# Designing a minibinder for a phage gp6-like head-tail connector protein

The target is a phage gp6-like head-tail connector protein from Peptostreptococcaceae.

Target sequence: MLDRIKDFIKFLGYKIKDVDNSLIDYILGNETDRLKNDINQTEIPEKLEFLLIERVVSAFFNMKISTNSLGDDFSFEESVKLIKMGDTSYDFGDVSSQKDMFVNYINSLGKGSDYICYRKFKW

Starting binder: SKKRRLQRKLARHVKRGRRKIRRAAEAYWEAGGTSKKYEIYFKRTFLRFLRRTKILEKQIAAQ

Predicted starting complex, target first:
């Protein structure tokens, strides 16, 4: 689970520092408990594992954004160079526009009611 | 209304895009979690999603 969360964070353009590892682990514990409470179960079903990843990633980046801690560890420009986006009629704009698009995506993660069909009712 | 139609289009696009991003991540992990090819595929999938999302958001704002 933790390695998959880190892979996802790195793929979104963030360089994970050593200090981030304890923060990610703390968030994973909290989000695991929250999802267990949402579904009223002691175990997370495999089909909900990606939802958990999305929730942890969203919480991690929201904490970094709220504390102004993204800094130099984040850039879409390096990712664009690696993947050679071929659309010359559109660019991602300046850094401010790139951050706005990223924030919108981050805030879309882990939302919805996909867990409702896994929820157990208390008797 | 044209704005409501675009908003529904955006909602479908976001749902499909999150699914594509999930599948790209799963493909990376299924390939052993070390493949540069699948890493690039994920990043390309994600950036194309952001670009297309911004286009739809601009169209909605123009209404």
């Amino acid at each position: 689970m933790l390695d998959r969360i880190k892979d996802f964070i790195k793929f979104l353009g963030y360089k994970i520092k050593d200090v981030d590892n304890s923060l990610i682990d703390y968030i994973l514990g909290n989000e695991t408990d929250r999802l267990k409470n949402d579904i009223n179960q002691t175990e997370i079903p495999e089909k909900l594992e990606f939802l958990l990843i999305e929730r942890v990633v969203s919480a991690f980046f929201n904490m970094k954004i709220s504390t102004n801690s993204l800094g130099d560890d984040f850039s879409f420009e390096e990712s664009v160079k690696l993947i050679k986006m071929g659309d010359t009629s559109y660019d991602f704009g300046d850094v401010s526009s790139q951050k706005d698009m990223f924030v919108n995506y981050i805030n879309s993660l882990g939302k919805g009611s996909d867990y409702i069909c896994y929820r157990k009712f208390k008797w | 209304s044209k704005k409501r139609r675009l908003q529904r289009k955006l909602a479908r696009h976001v749902k499909r895009g999150r699914r594509k991003i999930r599948r790209a991540a799963e493909a990376y992990w299924e390939a052993g979690g070390t493949s540069k090819k699948y890493e690039i595929y994920f990043k390309r999938t994600f950036l194309r999603f952001l670009r297309r999302t911004k286009i739809l958001e601009k169209q909605i704002a123009a209404q």

All structures and changes in binding described here are computed, and none has been checked by measurement.

## E39D/F49H/E57Q

The first candidate, E39D/F49H/E57Q, is predicted to bind much worse than the start. It cannot be placed reliably on the target, so only the old contacts offer clues. On the binder's second helix, Glu39 rests against target Phe11, Phe49 meets Tyr105, and Glu57 grazes Asn104. A shorter aspartate and a more polar histidine may cover those aromatic rings poorly.

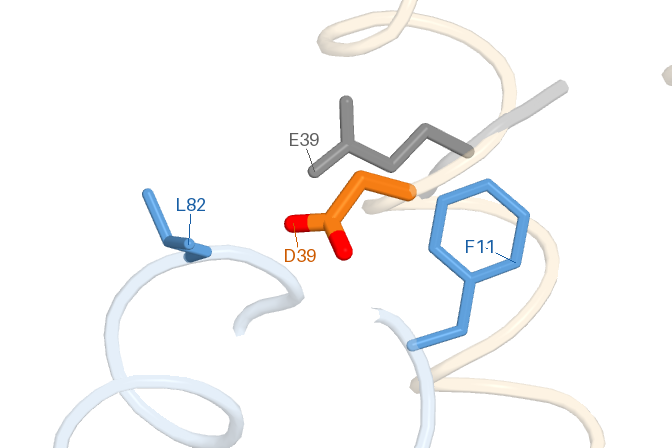
E39D on the earlier design's pose near target Phe11 and Leu82, with the old side chain gray, the new one orange and target residues blue. In every panel, a dashed line is a polar contact in that particular model; the text goes by what most predictions agree on, which may be fewer bonds.

## I21K/Y28F/E39H

I21K/Y28F/E39H is expected to hurt badly, and no dependable binding mode emerges. In the starting design, first-helix Ile21 sits against target Phe8 and Tyr105, Tyr28 against Asp7 and Phe11, and Glu39 against Phe11. Putting lysine's charge between aromatic rings is a plausible cost, though the other substitutions may contribute.

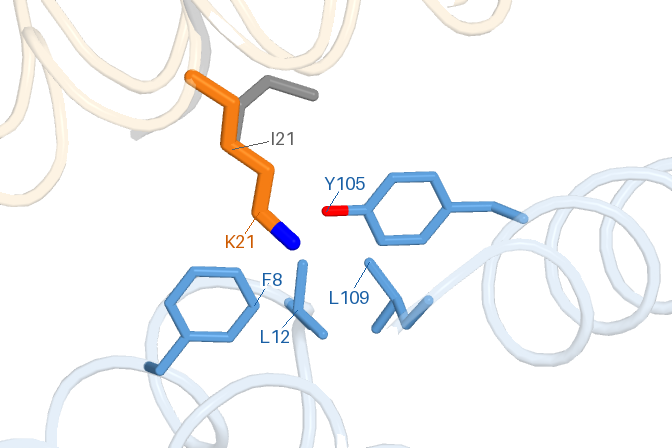
I21K on the earlier design's pose, with target Phe8, Leu12, Tyr105 and Leu109.

## K43F/L50A/R51K

With K43F/L50A/R51K, predicted affinity decreases sharply, and the binder's position becomes uncertain. All three sites lie on the second helix, where Lys43 contacts target Phe11 and Ile83, Leu50 meets Phe76, Phe92 and Met101, and Arg51 lies against Tyr90. The candidate redistributes bulk along this face, but no single cause can be picked out.

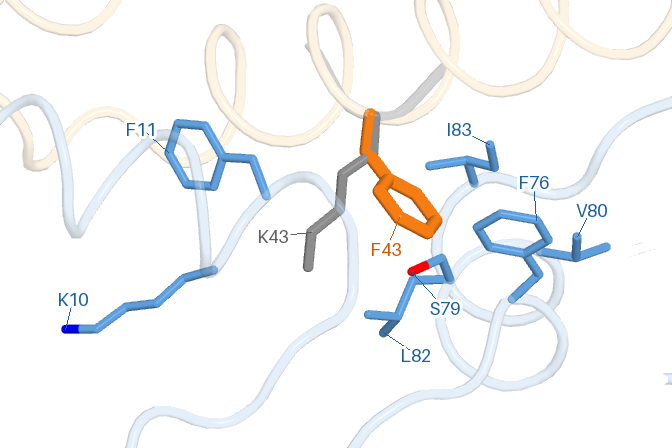
K43F on the earlier design's pose, near target Phe11, Leu82 and Ile83.

## W29Y/A31N

W29Y/A31N is predicted to destabilize the complex severely, leaving no trustworthy model of it. Binder Trp29 covers target Arg4, Phe50 and Ile53 and hydrogen bonds to Asp7, while Ala31 has no consistent partner. Tyrosine may be unable to reproduce the indole's breadth and bonding geometry. Asparagine, which favors helices less than alanine does, could also weaken the first helix.

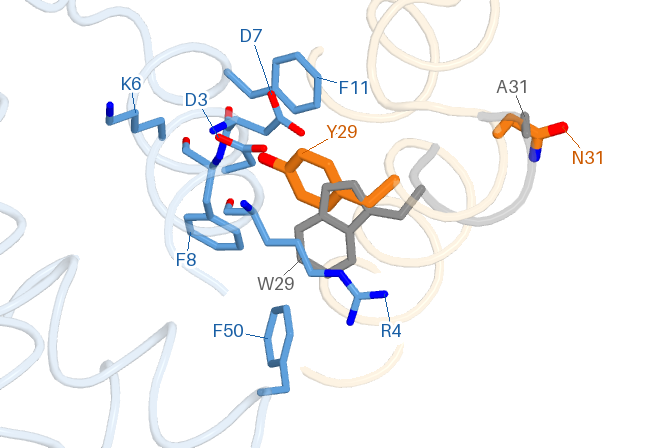
W29Y/A31N on the earlier design's pose, with target Arg4, Asp7 and Phe50.

## R44M/R48Q

R44M/R48Q is also predicted to be strongly deleterious, with no clear bound arrangement. Binder Arg44 leans on target Ile83, and Arg48 only brushes Met85. Two positive charges leave the second helix, but these modest contacts do not explain so large an effect.

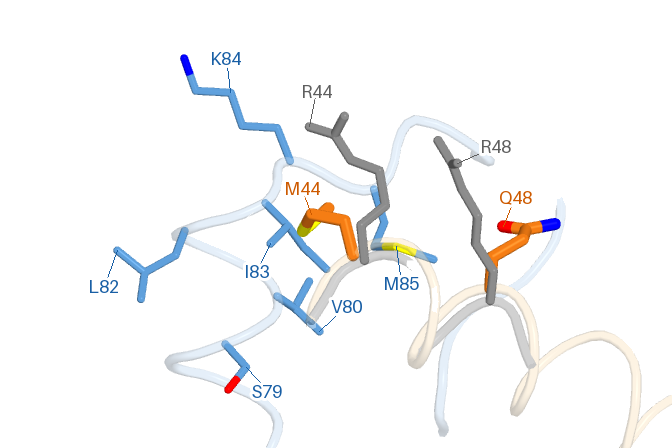
R44M/R48Q on the earlier design's pose, near target Leu82, Ile83 and Met85.

## A25L/L47A

A25L/L47A is predicted to stabilize the complex. On the first helix, Ala25 touches only target Phe8, whereas leucine also reaches Phe11 and Phe50, probably filling spare room among the rings. On the second, trimming Leu47 to alanine gives up target Phe76 and Val80, keeps Ser79 and Phe92, and adds Ile83. Nearby, binder Ile40 shifts from target Ile83 to Leu82.

The credit cannot be divided between the substitutions, and both enter the working design.

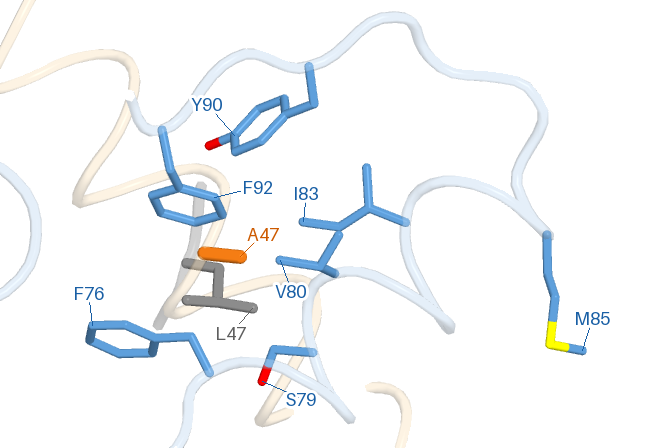
L47A with target Phe76, Ser79, Val80, Ile83 and Phe92.

## L10Y/I40L/R51Q

Predicted affinity increases with L10Y/I40L/R51Q. Binder Leu10, early in the first helix, has no regular partner, and tyrosine just reaches target Asn104. Positions 40 and 51 keep their respective contacts with target Leu82 and Tyr90.

Elsewhere, binder Arg18 gains contact with target Leu109 and a hydrogen bond to the Lys111 backbone, while binder Lys54 loses its bond to the Phe92 backbone. The benefit may therefore come from how the whole binder settles. All three substitutions are carried forward.

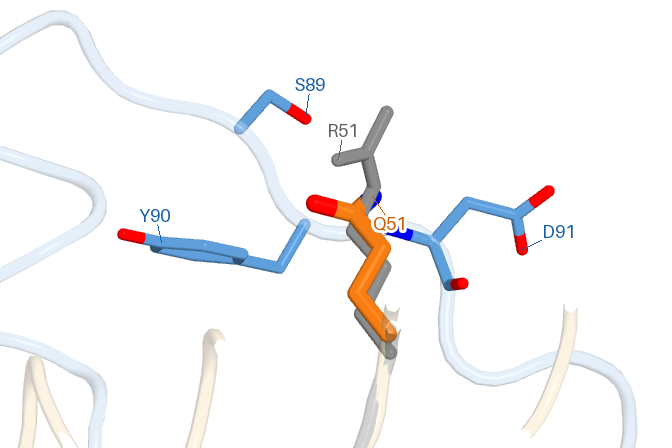
R51Q beside target Ser89, Tyr90 and Asp91.

## R18Q/I21Y/L40F

R18Q/I21Y/L40F is predicted to bind far worse than the working design and cannot be positioned with confidence. Binder Arg18 forms a salt bridge with target Glu54 and hydrogen bonds to the backbones of Ser108 and Lys111. Glutamine lacks both the charge and the reach for that job. Larger rings might also crowd the places where Ile21 meets target Phe8 and Tyr105 and Leu40 meets Leu82.

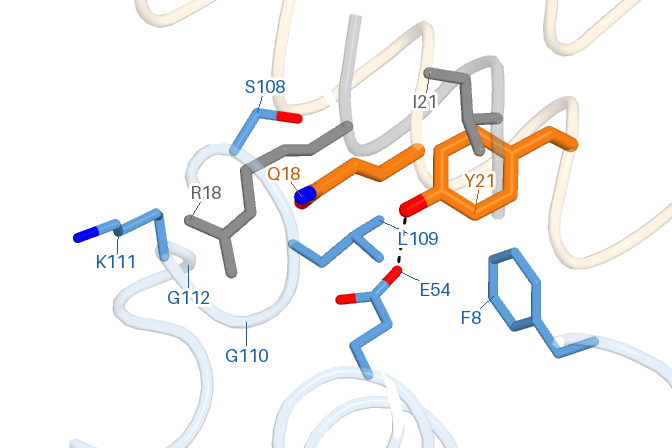
R18Q/I21Y with target Phe8, Glu54, Ser108 and Lys111.

## F42V/T53S/K54I

F42V/T53S/K54I is predicted to be beneficial. Near the end of the second helix, Lys54 touches target Phe92 and Met101 and makes a salt bridge and backbone hydrogen bond with Asp91. Isoleucine gives up Asp91 but nestles among Phe92, Ser97, Gln98 and Met101, suggesting that this site suits a nonpolar group.

Binder Val42 keeps target Phe11 but loses Phe8, and Ser53 retains Met101. Binder Tyr10 now lies against Met101 and Asn104 and hydrogen bonds to the latter. The three substitutions join the working design together.

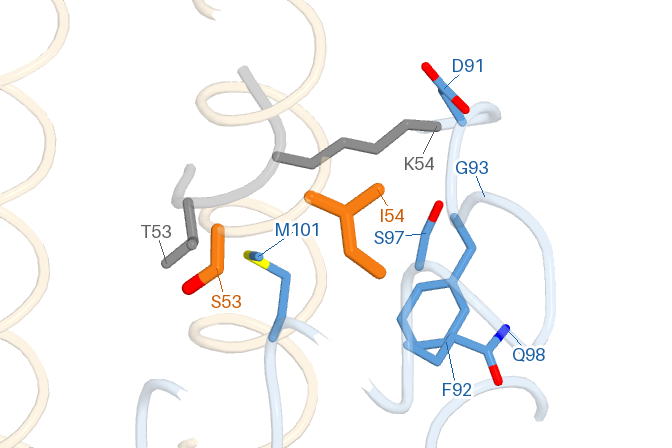
K54I and T53S with target Asp91, Phe92, Ser97, Gln98 and Met101.

## R18T/Y28G/S53Y

R18T/Y28G/S53Y is expected to hurt greatly, and the modelling finds no convincing placement. Threonine is too short to replace binder Arg18's links to target Glu54, Ser108 and Lys111. Glycine removes the ring covering target Asp7 and Phe11 and may loosen the first helix, while tyrosine adds bulk where Ser53 meets target Met101. Any of these could matter.

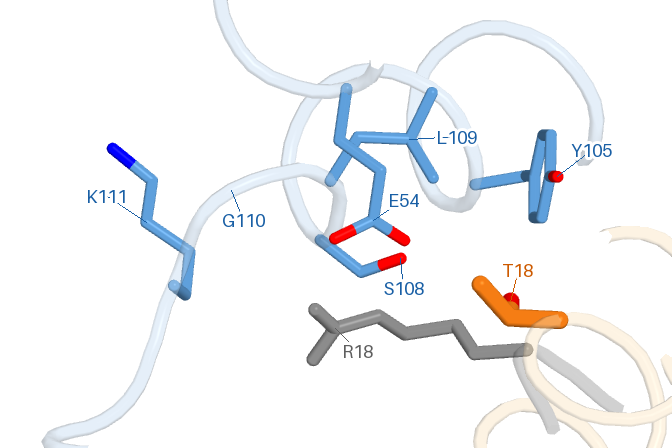
R18T on the earlier design's pose, with target Glu54, Ser108 and Lys111.

## F46L/I54L

F46L/I54L is predicted to be neutral. Binder Phe46 contacts target Leu12, Phe102 and Tyr105, whereas leucine touches Phe11 instead. Leu54 keeps Ile54's partners apart from Gln98. Binder Tyr10 loses its contacts, but Leu50 picks up target Tyr105 and Glu57 hydrogen bonds to Asn104. These exchanges may roughly cancel, and the working design is unchanged.

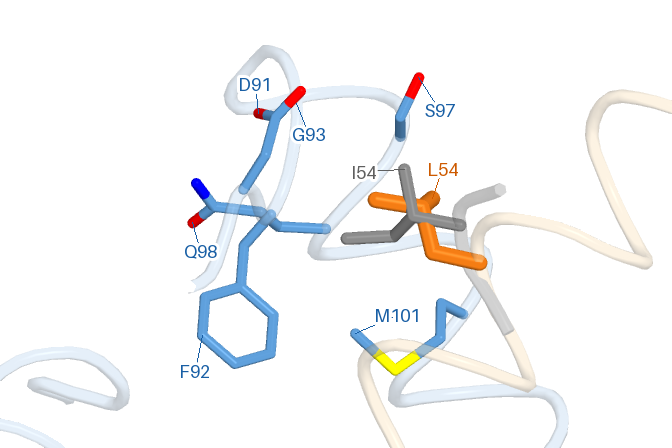
I54L with target Phe92, Ser97, Gln98 and Met101.

## R22Y/K43L/E57A

Predicted affinity decreases steeply for R22Y/K43L/E57A. In the working design, Lys43 lays its chain against target Phe11 and forms a salt bridge with Glu78. Leucine keeps Phe11 and adds Leu82 and Ile83, but cannot pair with the acid. Binder positions 22 and 57 still touch target Phe50 and Met101, respectively. The lost charge pair is a reasonable suspect, though it is not tested alone.

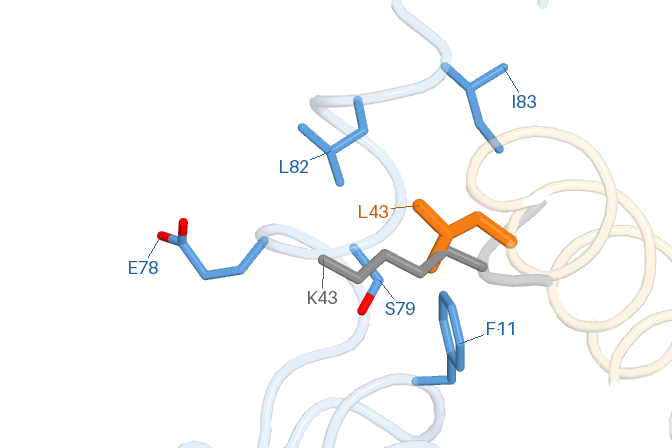
K43L with target Phe11, Glu78, Leu82 and Ile83.

## R44H/R48E/L50A

R44H/R48E/L50A leaves predicted affinity about the same and is not adopted. Binder position 44 trades target Leu82 for Ile83, Thr88 and a hydrogen bond to Tyr90, while position 48 stays peripheral. Ala50 keeps target Met101 and exchanges Phe76 for Phe92.

L50A also appears in the much weaker predicted binder K43F/L50A/R51K, so its effect may depend on its surroundings, or the other substitutions may account for that loss.

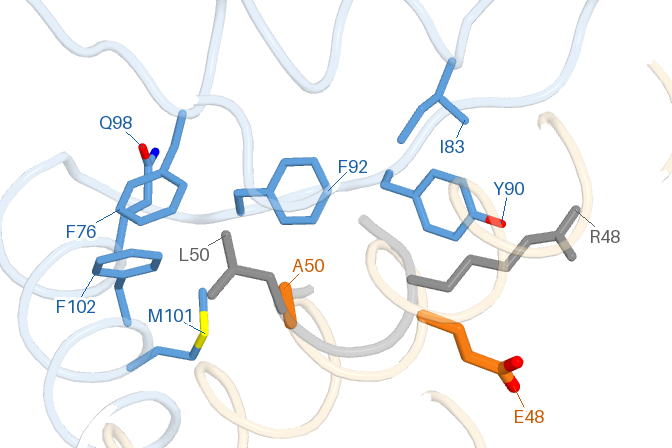
L50A and R48E with target Phe76, Tyr90, Phe92 and Met101.

## Y10Q/R22Q/Y28L

Y10Q/R22Q/Y28L is predicted to destabilize the complex substantially. Binder Gln10 only skims target Met101 and loses tyrosine's contact and hydrogen bond with Asn104. Leu28 retains target Phe11 but not Asp7, and Gln22 still meets Phe50. Both tyrosines plausibly supply a broad surface with a polar tip that their replacements lack.

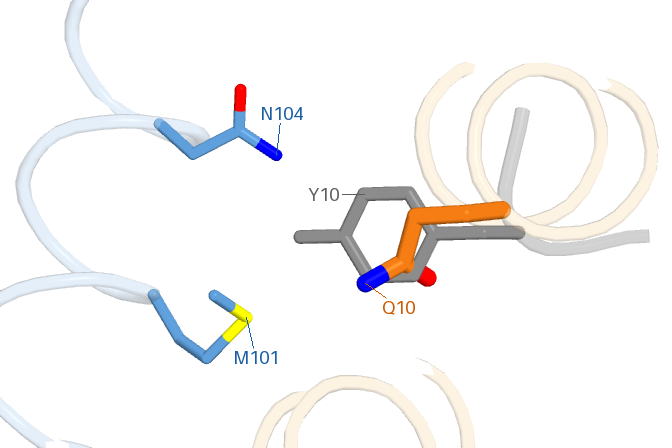
Y10Q beside target Met101 and Asn104.

## L25F/E57V

L25F/E57V is predicted to bind worse. Binder Phe25 keeps leucine's partners, target Phe8, Phe11 and Phe50, and extends to Arg4 and Asp7. However, binder Trp29 loses its hydrogen bond to Asp7 as Tyr28 gains one, and Tyr10 loses packing against Met101 and Asn104. The ring may overfill its site and displace the first helix. Val57 still touches target Met101, but valine's weaker helix preference could contribute.

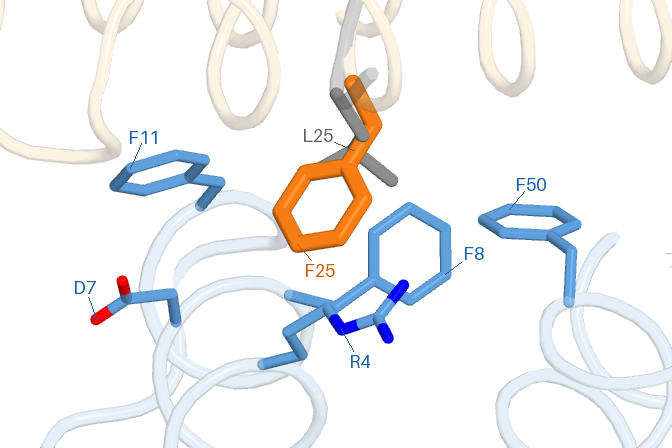
L25F among target Arg4, Asp7, Phe8, Phe11 and Phe50.

## K43F/F46M/Q51M

K43F/F46M/Q51M is predicted to be deleterious. Binder Phe43 touches target Phe11 and Leu82 but forfeits the Glu78 salt bridge. Met46 keeps target Leu12 while exchanging Phe102 and Tyr105 for Phe8 and Phe11, and position 51 moves from Ile83 and Phe92 to Tyr90. Both binder tyrosines, 10 and 28, also lose contacts. As with K43L, new nonpolar contact may not repay the missing charge pair.

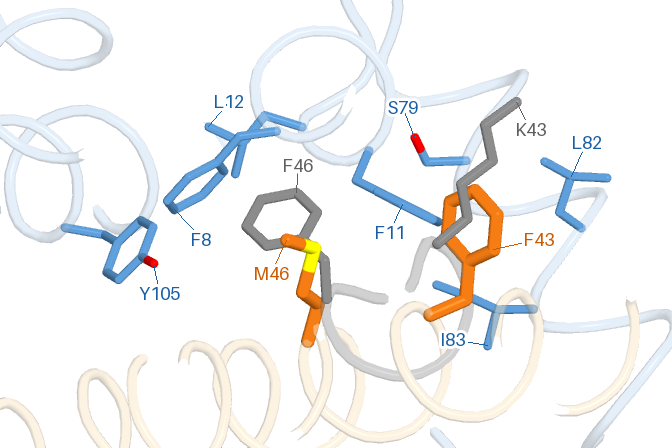
F46M and K43F with target Phe8, Phe11, Leu12, Leu82 and Tyr105.

## A47L/F49L/L50F

A47L/F49L/L50F is predicted to be neutral, so it is not kept. Binder Leu47 reaches target Val80, Ile83, Tyr90 and Phe92, Leu49 retains Tyr105, and Phe50 adds Leu12 and Tyr105 to the existing Phe76 and Met101. Meanwhile, binder Ile21 loses target Phe8 and Tyr105. Extra bulk on the second helix seems to come at the first helix's expense.

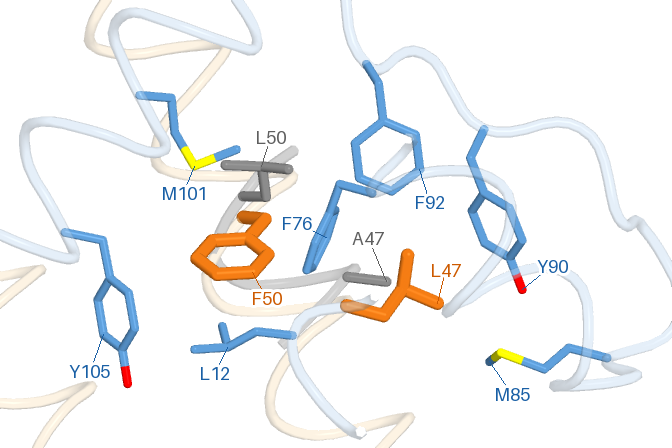
L50F and A47L with target Leu12, Phe76, Tyr90, Phe92, Met101 and Tyr105.

## What this target wants from a binder

The best design overall carries L10Y/A25L/I40L/F42V/L47A/R51Q/T53S/K54I. It is predicted to bind far better than the start, with a confidently modelled interface.

Final binder: SKKRRLQRKYARHVKRGRRKIRRALEAYWEAGGTSKKYELYVKRTFARFLQRSIILEKQIAAQ

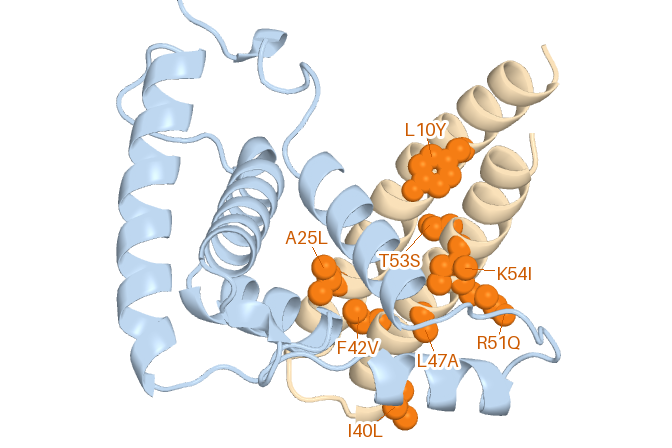
The whole final complex, with the target pale blue, the binder pale orange and side chains that differ from the start as orange spheres.

Because the substitutions come in groups, preferences at single positions are inferences. On the binder's first helix, the predictions favor medium aliphatic side chains, Ile21 and Leu25, against the aromatic surface of target Phe8, Phe11, Phe50 and Tyr105. Around them they favor rings with polar groups: Tyr10 at target Asn104, and Tyr28 and Trp29 at Asp7. Binder Arg18 supplies a long, positive side chain for target Glu54 and the backbone of Ser108 and Lys111.

On the second helix, they favor Lys43, which spans target Phe11 and Glu78, and an aliphatic residue at 54 beside target Phe92 and Met101. Binder positions 46, 47, 49 and 50 form a nonpolar face that tolerates several combinations of sizes.

The predictions argue against replacing binder Arg18, Tyr28, Trp29 or Lys43, putting charge or a large ring at 21, and enlarging 25 to phenylalanine. Added bulk is also best avoided where it costs contacts on the other helix.